An arginine sits among glutamates on the strands of this site, its positive tip carried on a long stem that can pack against nonpolar side chains. It belongs to the target, an RHS repeat domain-containing protein from Gammaproteobacteria, and the binder is an antibody Fv. All structures and changes in binding reported here are computed predictions, not measurements.

Target sequence: VNTRYEYDGLGNLTRLVSPDSGTTTFEHDAAGNVIRRTDARGTVTEYRYDALNRLIERHSPSDPSLDVQYRYDLTADGNKGIGRL

Starting antibody: VH: DVQLQESGPSLVKPSQTLSLTCSVTGDSISSGQWSWIRKFPGNRLEYMGYVNYEGDAHYNPSLKSRISITRDTSKNQYYLDLNSVTTEDTATYYCANFLLDYWGQGTLVTVSA VL: DIVLTQSPATLSVTPGNSVSLSCRASQSLSVFLHWYQQKSHESPRLLIKYADILESGIPSRFSGSGSGTDFTLSINSVETEDFGMYFCQQDRSTIATFGGGTKLEIK

This is the structural model for those sequences.
């Protein structure tokens, strides 16, 4: 019994079929970021990214109380932002 | 692939219960979430509610006292019951998955004396 | 409730011209706004997801833009098969809502 993986033409994982956990599907934006994940129960998670392709929001349409926002700090000396949950 | 098909009466009398069935093929409904939507004359769409993978339903508050969405996983079907209908419930009724990627063909239900 | 207001209600256009359709939300949706087309006697068809991502199989003359509360669907060089209703839809809340629709018709 084998786990099956499917990919789009850019190499992004679009579907995972597990004998144990069932089918999970993934959709991507043009940069290859996952914008939607649907698990075998049909539970949907959606993702938003900033211009640097860093995750800034995870959204749960069926239960928005689970939503997470991510903020990234910048320092005065010109360092790139430091990612934090 | 997943296909959805609505079935039920096309004519319902006022004050009765409108009952529709969505038959799903190509996947098991026990592992997904499933919606009902309707389109009124005049082209307004209304999301009515959905049933989740545990069989729990979530309803549009505008319908909460009148609506019931249930399922029968052994038949791979889920159902809409809308109580105490009036002529204002005349609409085309669609079943669809939660993501609204897959829609049935729709069934027109007319509520008339 | 999240209210989506579409404008204009009706848009008359000569094929070959370009149009833009507006959807405004009563509160921020971030990017969780989708666009559907519905032609007579058909089920709705997803065109654009997440404000600006074109659904597979949809012609590239369709595009979307916006975030927060203001969203736009654009059709470059309208074709005769494009006439029909267009709806925006949000999934920011548990119970999705649709805009009132824009009817695109031949001038």
């Amino acid at each position: 019994v084998n786990t099956r993986y499917e990919y789009d033409g850019l190499g992004n994982l679009t579907r995972l079929v597990s004998p144990d956990s069932g089918t999970t599907t993934f959709e991507h934006d043009a940069a290859g970021n996952v914008i939607r994940r649907t698990d075998a129960r049909g539970t949907v998670t959606e993702y938003r990214y900033d211009a640097l392709n860093r995750l800034i929001e995870r959204h749960s349409p069926s239960d928005p109380s689970l939503d997470v926002q991510y903020r990234y700090d910048l320092t005065a000396d010109g360092n790139k932002g430091i990612g934090r949950l | 692939d997943v296909q959805l098909q609505e079935s039920g009466p096309s004519l319902v009398k006022p004050s009765q219960t409108l009952s529709l069935t969505c038959s799903v093929t190509g996947d098991s409904i026990s592992s997904g979430q499933w919606s009902w939507i309707r389109k009124f004359p005049g082209n307004r769409l209304e999301y009515m509610g959905y049933v989740n993978y545990e069989g729990d339903a979530h309803y549009n508050p505008s319908l909460k006292s009148r609506i019931s969405i249930t399922r029968d996983t052994s038949k791979n079907q889920y159902y809409l019951d809308l109580n105490s209908v009036t002529t204002e419930d005349t609409a085309t009724y669609y079943c669809a998955n939660f993501l609204l990627d897959y829609w049935g063909q729709g069934t027109l239900v007319t509520v008339s004396a | 409730d999240i209210v989506l207001t579409q404008s204009p209600a009706t848009l008359s256009v000569t094929p070959g011209n370009s149009v833009s359709l507006s959807c405004r939300a009563s509160q921020s949706l971030s990017v969780f706004l989708h666009w559907y087309q519905q032609k007579s006697h058909e089920s709705p068809r997803l065109l654009i997801k997440y404000a600006d991502i074109l659904e597979s199989g949809i012609p590239s003359r369709f595009s979307g833009s916006g975030s927060g509360t203001d969203f736009t669907l654009s059709i470059n060089s309208v074709e005769t098969e494009d006439f029909g209703m267009y709806f925006c839809q949000q999934d920011r809340s548990t119970i999705a809502t649709f805009g009132g629709g824009t009817k695109l018709e031949i001038k």

Numbering is sequential along each chain. Antibody residues are marked VH or VL, and unmarked residues, such as that arginine, R36, belong to the target. The starting antibody is the first lead.

VH Y53, in CDR-H2, packs against and hydrogen-bonds to R41, while VL R92, in CDR-L3, forms a salt bridge with E57. Is a variant with VH Y53W and VL R92H worth synthesizing for tighter binding? No, it is predicted to bind far worse, and no reliable pose emerges. Tryptophan lacks the hydroxyl and histidine is mostly uncharged, so either could cost a polar contact.

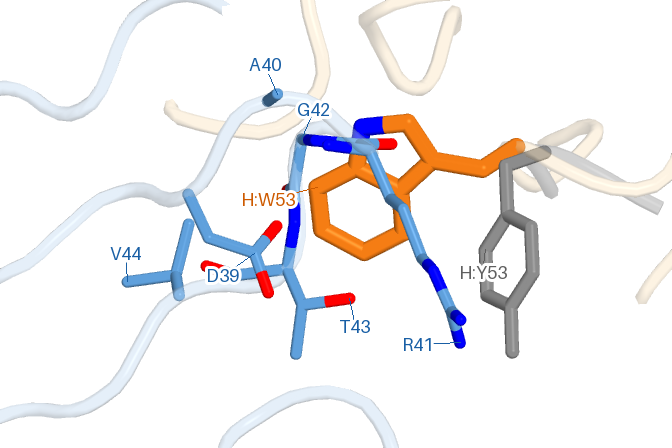
VH Y53W near R41 and G42, with old side chains gray, new ones orange and target residues blue. In every panel, a dashed line is a polar contact in that particular model; only those that persist from model to model count as bonds in the text.

The next step combines VH L99I and VH D101E, in CDR-H3, with VL T94H. The leucine rests on R36 and V44, the aspartate pairs with R36, and the threonine touches S62. Which should bind more tightly, variant or lead? The variant is predicted to, and it becomes the current lead. VH I99 touches only V44, and VH E101 keeps the salt bridge while approaching the like-charged E27. VL H94 hydrogen-bonds to the S62 backbone and packs against S62 and P64. That added reach may explain the gain, though no change is tested alone.

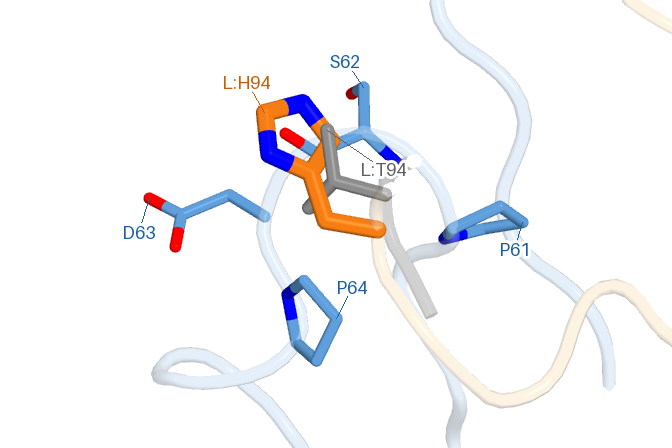
VL T94H beside P61, S62 and P64.

VH F98 lies against V44, P61 and S62, and VL R92 holds E57 and the backbone-mediated hydrogen bond with H59. Do VH F98H and VL R92D strengthen the hold? No, predicted binding gets much weaker, with no dependable pose. Aspartate would face a like charge in E57, and histidine probably covers a largely nonpolar patch less well than phenylalanine.

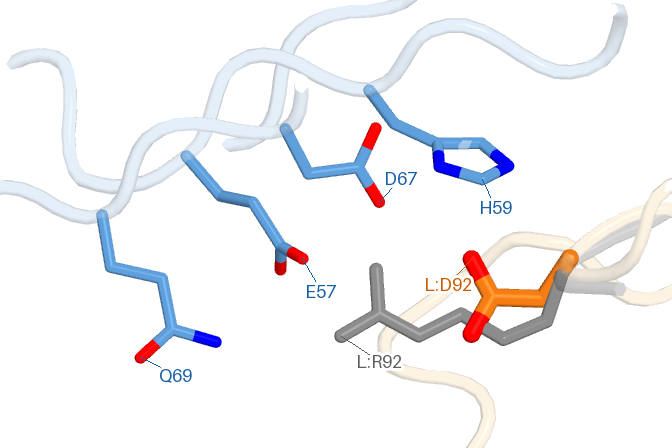
VL R92D with E57, H59 and D67.

VL S30, in CDR-L1, hydrogen-bonds to R48 and E57. Framework residue VL K49 pairs with E27 but lies near R36. Would VL S30R with VL K49D bind better or worse? Far worse, by prediction, and the antibody cannot be placed with confidence. Likely reasons are a bulky positive group beside R48 and a negative one beside E27.

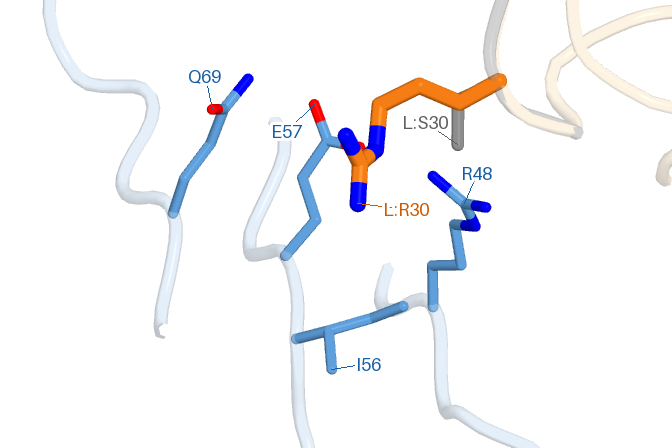
VL S30R near R48 and E57.

VH I99 touches V44, and VL D91 makes a backbone hydrogen bond with H59 while sitting close to the like-charged E46. Do VH I99H and VL D91Y disrupt association? Yes, severely in the prediction, which settles on no trustworthy pose. Removing an apparent charge clash is not enough here, perhaps because one or both rings fit poorly.

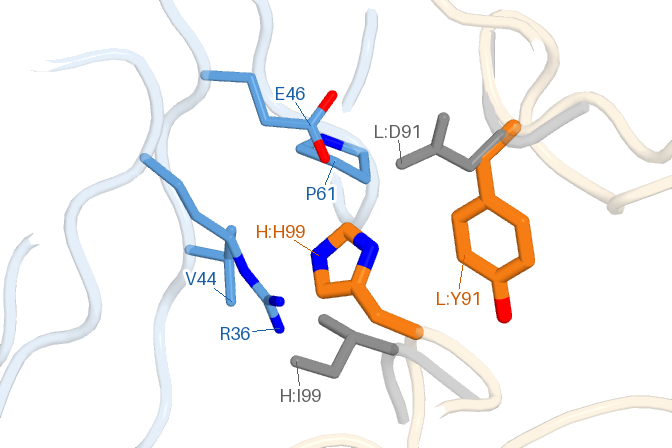
VL D91Y and VH I99H among R36, V44, E46 and P61.

VH I99V trims the side chain on V44, and VL R92K swaps the base that pairs with E57. Is this variant worth making? Likely so: predicted binding improves, and it becomes the current lead. VH V99 packs against both R36 and V44. VL K92 forms salt bridges with E57 and D67 and keeps the backbone bond with H59. Engaging both acids plausibly helps, though the valine may share the credit.

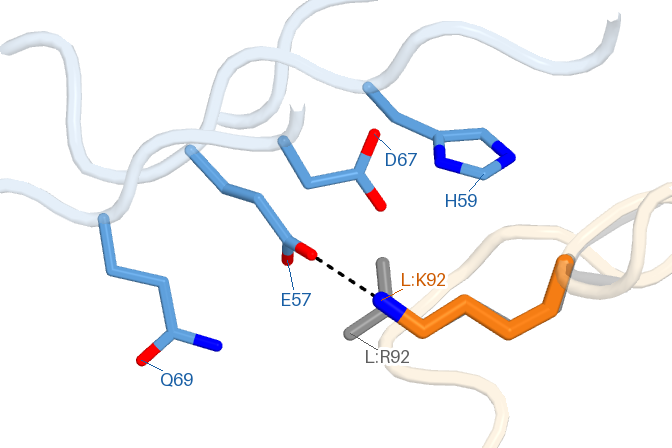
VL R92K with E57, H59 and D67.

VH E101 pairs with R36 near E27, while VL S93 only grazes P61 and P64. Which binds more tightly, the current lead or a variant with VH E101L and VL S93G? The lead does, by prediction. Leucine finds no lasting contact, glycine still just brushes the prolines, and VL H94 loses its hold on S62. The missing salt bridge could matter, as could a CDR-L3 loosened by glycine.

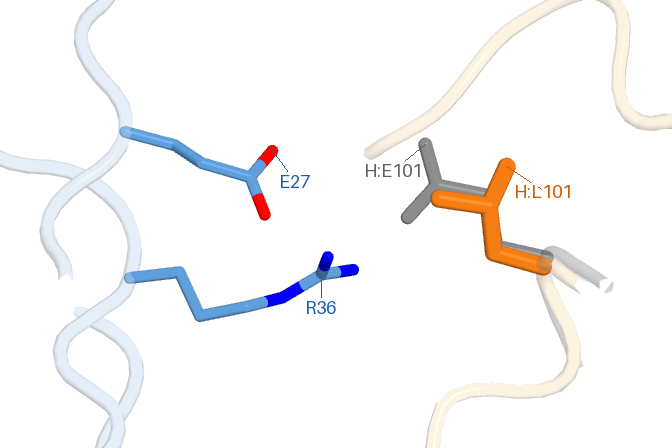
VH E101L beside E27 and R36.

VL S30 bonds to R48 and E57, and VL K92 links E57 with D67. Do VL S30Y and VL K92S strengthen binding? No, it is expected to weaken greatly, and no convincing pose appears. Serine cannot replace the lysine's charge or reach, and tyrosine may be too large for the spot beside R48.

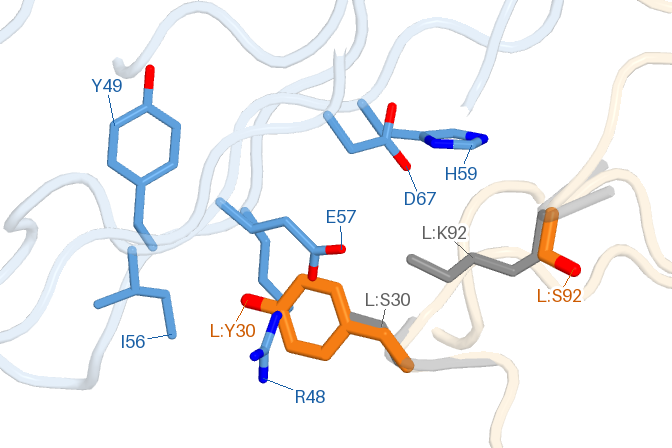
VL S30Y and VL K92S near R48, E57 and D67.

VL D91W replaces the acid near E46, and VL K92R replaces the lysine between E57 and D67. Should we expect better or worse binding? Much worse, the prediction says. Tryptophan keeps the backbone bond with H59, packs on P61 and hydrogen-bonds to its backbone. However, arginine holds only E57, and VL H94 lets go of S62. The large ring may shift the loop, gaining contacts at its neighbors' expense.

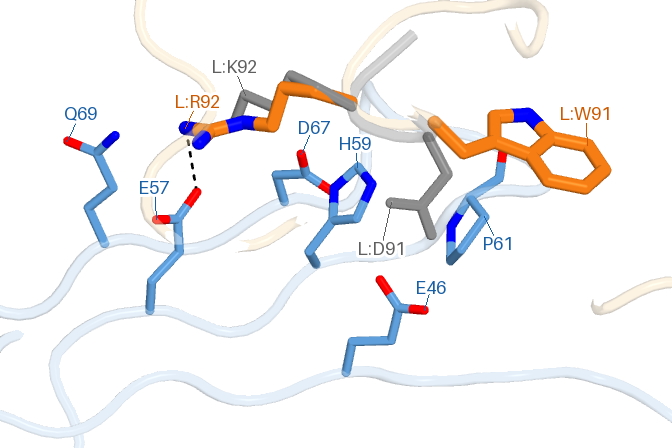
VL D91W and VL K92R with E57, H59, P61 and D67.

VH S31, in CDR-H1, bonds backbone to backbone with G42. VL Y50, in CDR-L2, packs against I35 and E46 and hydrogen-bonds to E46, and VL K92 pairs with E57 and D67. Do VH S31N, VL Y50F and VL K92N disrupt association? Yes, the predicted loss is large and the pose uncertain. Removing the lysine's charge is a plausible cause, but this step cannot separate the changes.

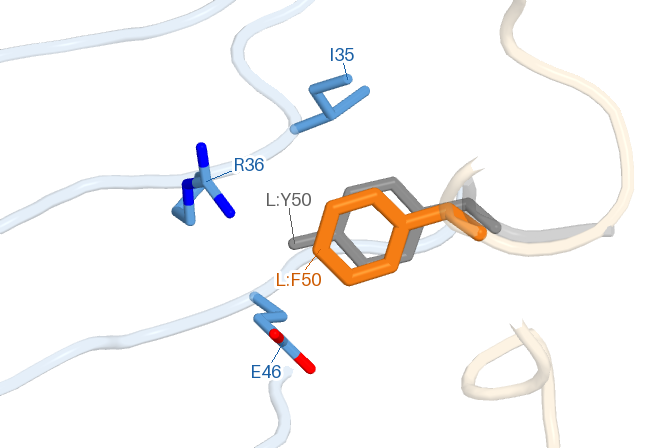
VL Y50F beside I35, R36 and E46.

Is VL Y50F alone, removing just the hydroxyl from the ring that meets I35 and E46, worth synthesizing? Probably yes: it is predicted to bind better and becomes the current lead. Phenylalanine packs against I35, R36 and E46. The hydrogen bond to E46 disappears, as does the salt bridge from VH E101 to R36, while VL K49 no longer sits close to R36. Better ring packing and less repulsion may outweigh those losses. The previous step's drop therefore probably comes from its other changes.

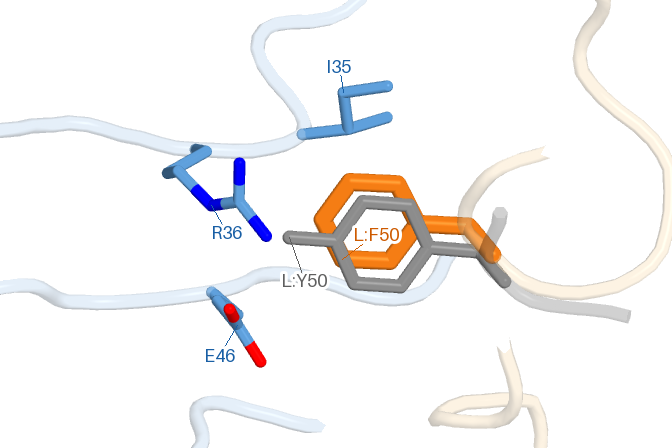
VL Y50F with I35, R36 and E46.

VH V99 rests on R36 and V44, VL V31 on R48, and VL K92 pairs with E57 and D67. Between the current lead and a variant with VH V99L, VL V31T and VL K92R, which binds more tightly? The lead, by a wide predicted margin. Leucine keeps the valine's partners, threonine adds a hydrogen bond to R48, and VH E101 regains R36. Arginine again misses D67 and the H59 bond, which may contribute, but the contacts do not fully explain so large a drop.

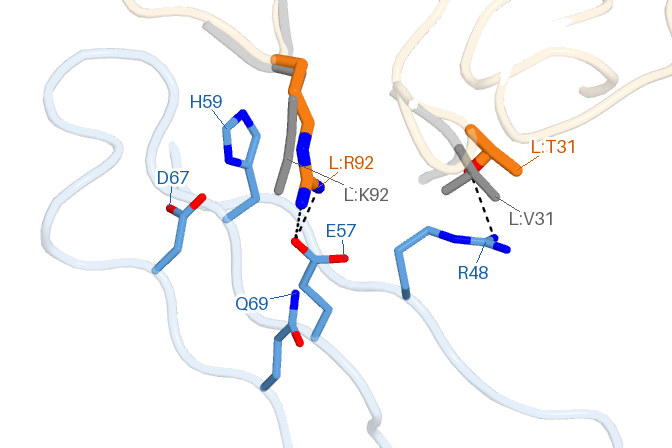
VL V31T and VL K92R near R48, E57 and D67.

VH Y53 packs against and bonds to R41, and VH V99 sits on R36 and V44. Do VH Y53T and VH V99W strengthen the hold? No, computed binding falls sharply, leaving no credible pose. Threonine may be too short to cover R41, and tryptophan too big for a place that accepts aliphatic side chains.

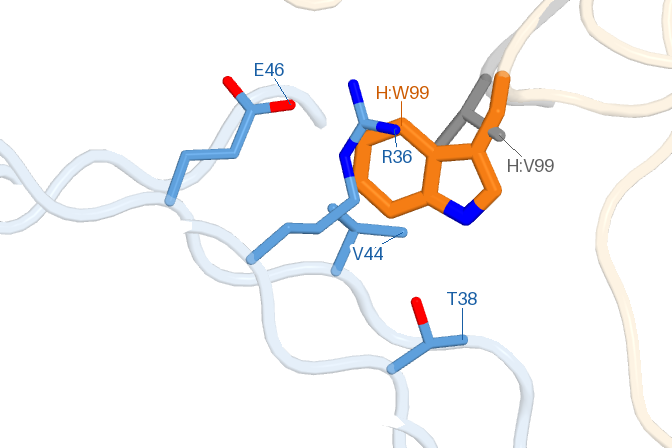
VH V99W among R36, T38, V44 and E46.

VH Q33 touches G42 and hydrogen-bonds to its backbone. Would VH Q33D, together with VH V99F at the R36 and V44 contact, bind better or worse? Far worse, as modelled. The antibody adopts a different pose, with aspartate bonding to T23 and phenylalanine against R4, R15, V17 and T23. A shorter side chain unable to donate a hydrogen bond, a bulkier ring, or both may spoil the original fit.

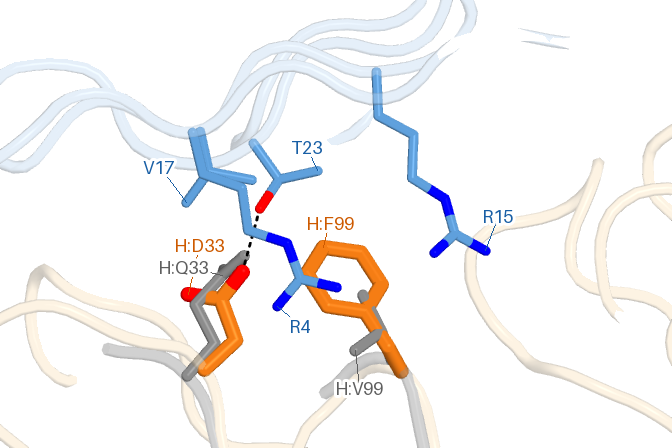
VH Q33D and VH V99F with R4, R15, V17 and T23.

VL F32, in CDR-L1, lies across E46, E57 and H59. Does VL F32N disrupt association? Yes, the prediction is far worse and offers no secure pose. This change stands alone, so the ring appears important: even polar target residues can offer a packing surface that a small amide cannot cover.

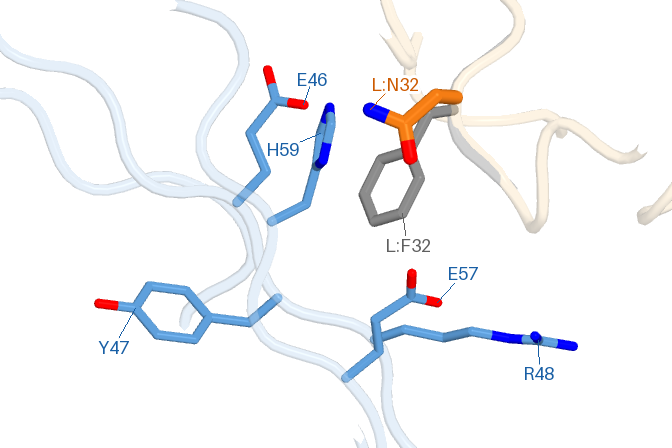
VL F32N near E46, E57 and H59.

The best design overall is the lead reached with VL Y50F alone. It differs from the start by VH L99V, VH D101E, VL Y50F, VL R92K and VL T94H, and is predicted to bind far better, with a confidently modelled interface.

Final antibody: VH: DVQLQESGPSLVKPSQTLSLTCSVTGDSISSGQWSWIRKFPGNRLEYMGYVNYEGDAHYNPSLKSRISITRDTSKNQYYLDLNSVTTEDTATYYCANFVLEYWGQGTLVTVSA VL: DIVLTQSPATLSVTPGNSVSLSCRASQSLSVFLHWYQQKSHESPRLLIKFADILESGIPSRFSGSGSGTDFTLSINSVETEDFGMYFCQQDKSHIATFGGGTKLEIK

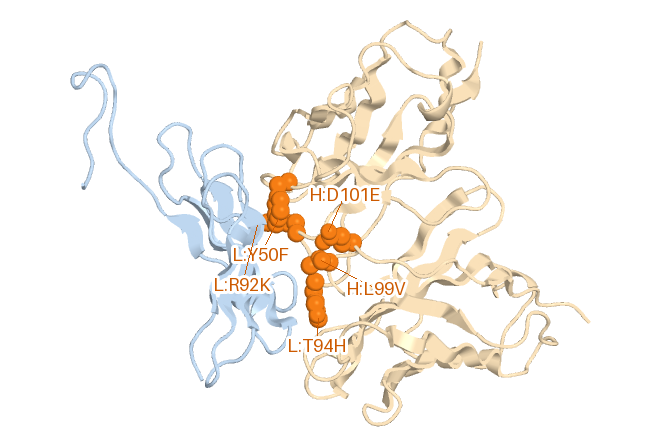
The final complex, with the target pale blue, the antibody pale orange and the changed side chains as orange spheres.

For this target, the predictions favor phenylalanine at VL 32, over E46, E57 and H59, and at VL 50, over I35, R36 and E46. These are the preferences that single changes support. From combined changes, they favor lysine at VL 92 for E57 and D67, histidine at VL 94 for S62 and P64, and a compact aliphatic residue at VH 99 for R36 and V44.

More tentatively, they favor keeping VH S31 and VH Q33 at G42, VH Y53 at R41, VH F98 near P61, VL S30 at R48 and VL K49 opposite E27. They weigh against rings at VH 99 or VL 91, bulk at VL 30, loss of positive charge at VL 92, and acids facing E27 from VL 49 or E57 from VL 92. They also caution against adding hydrogen bonds at the expense of fit.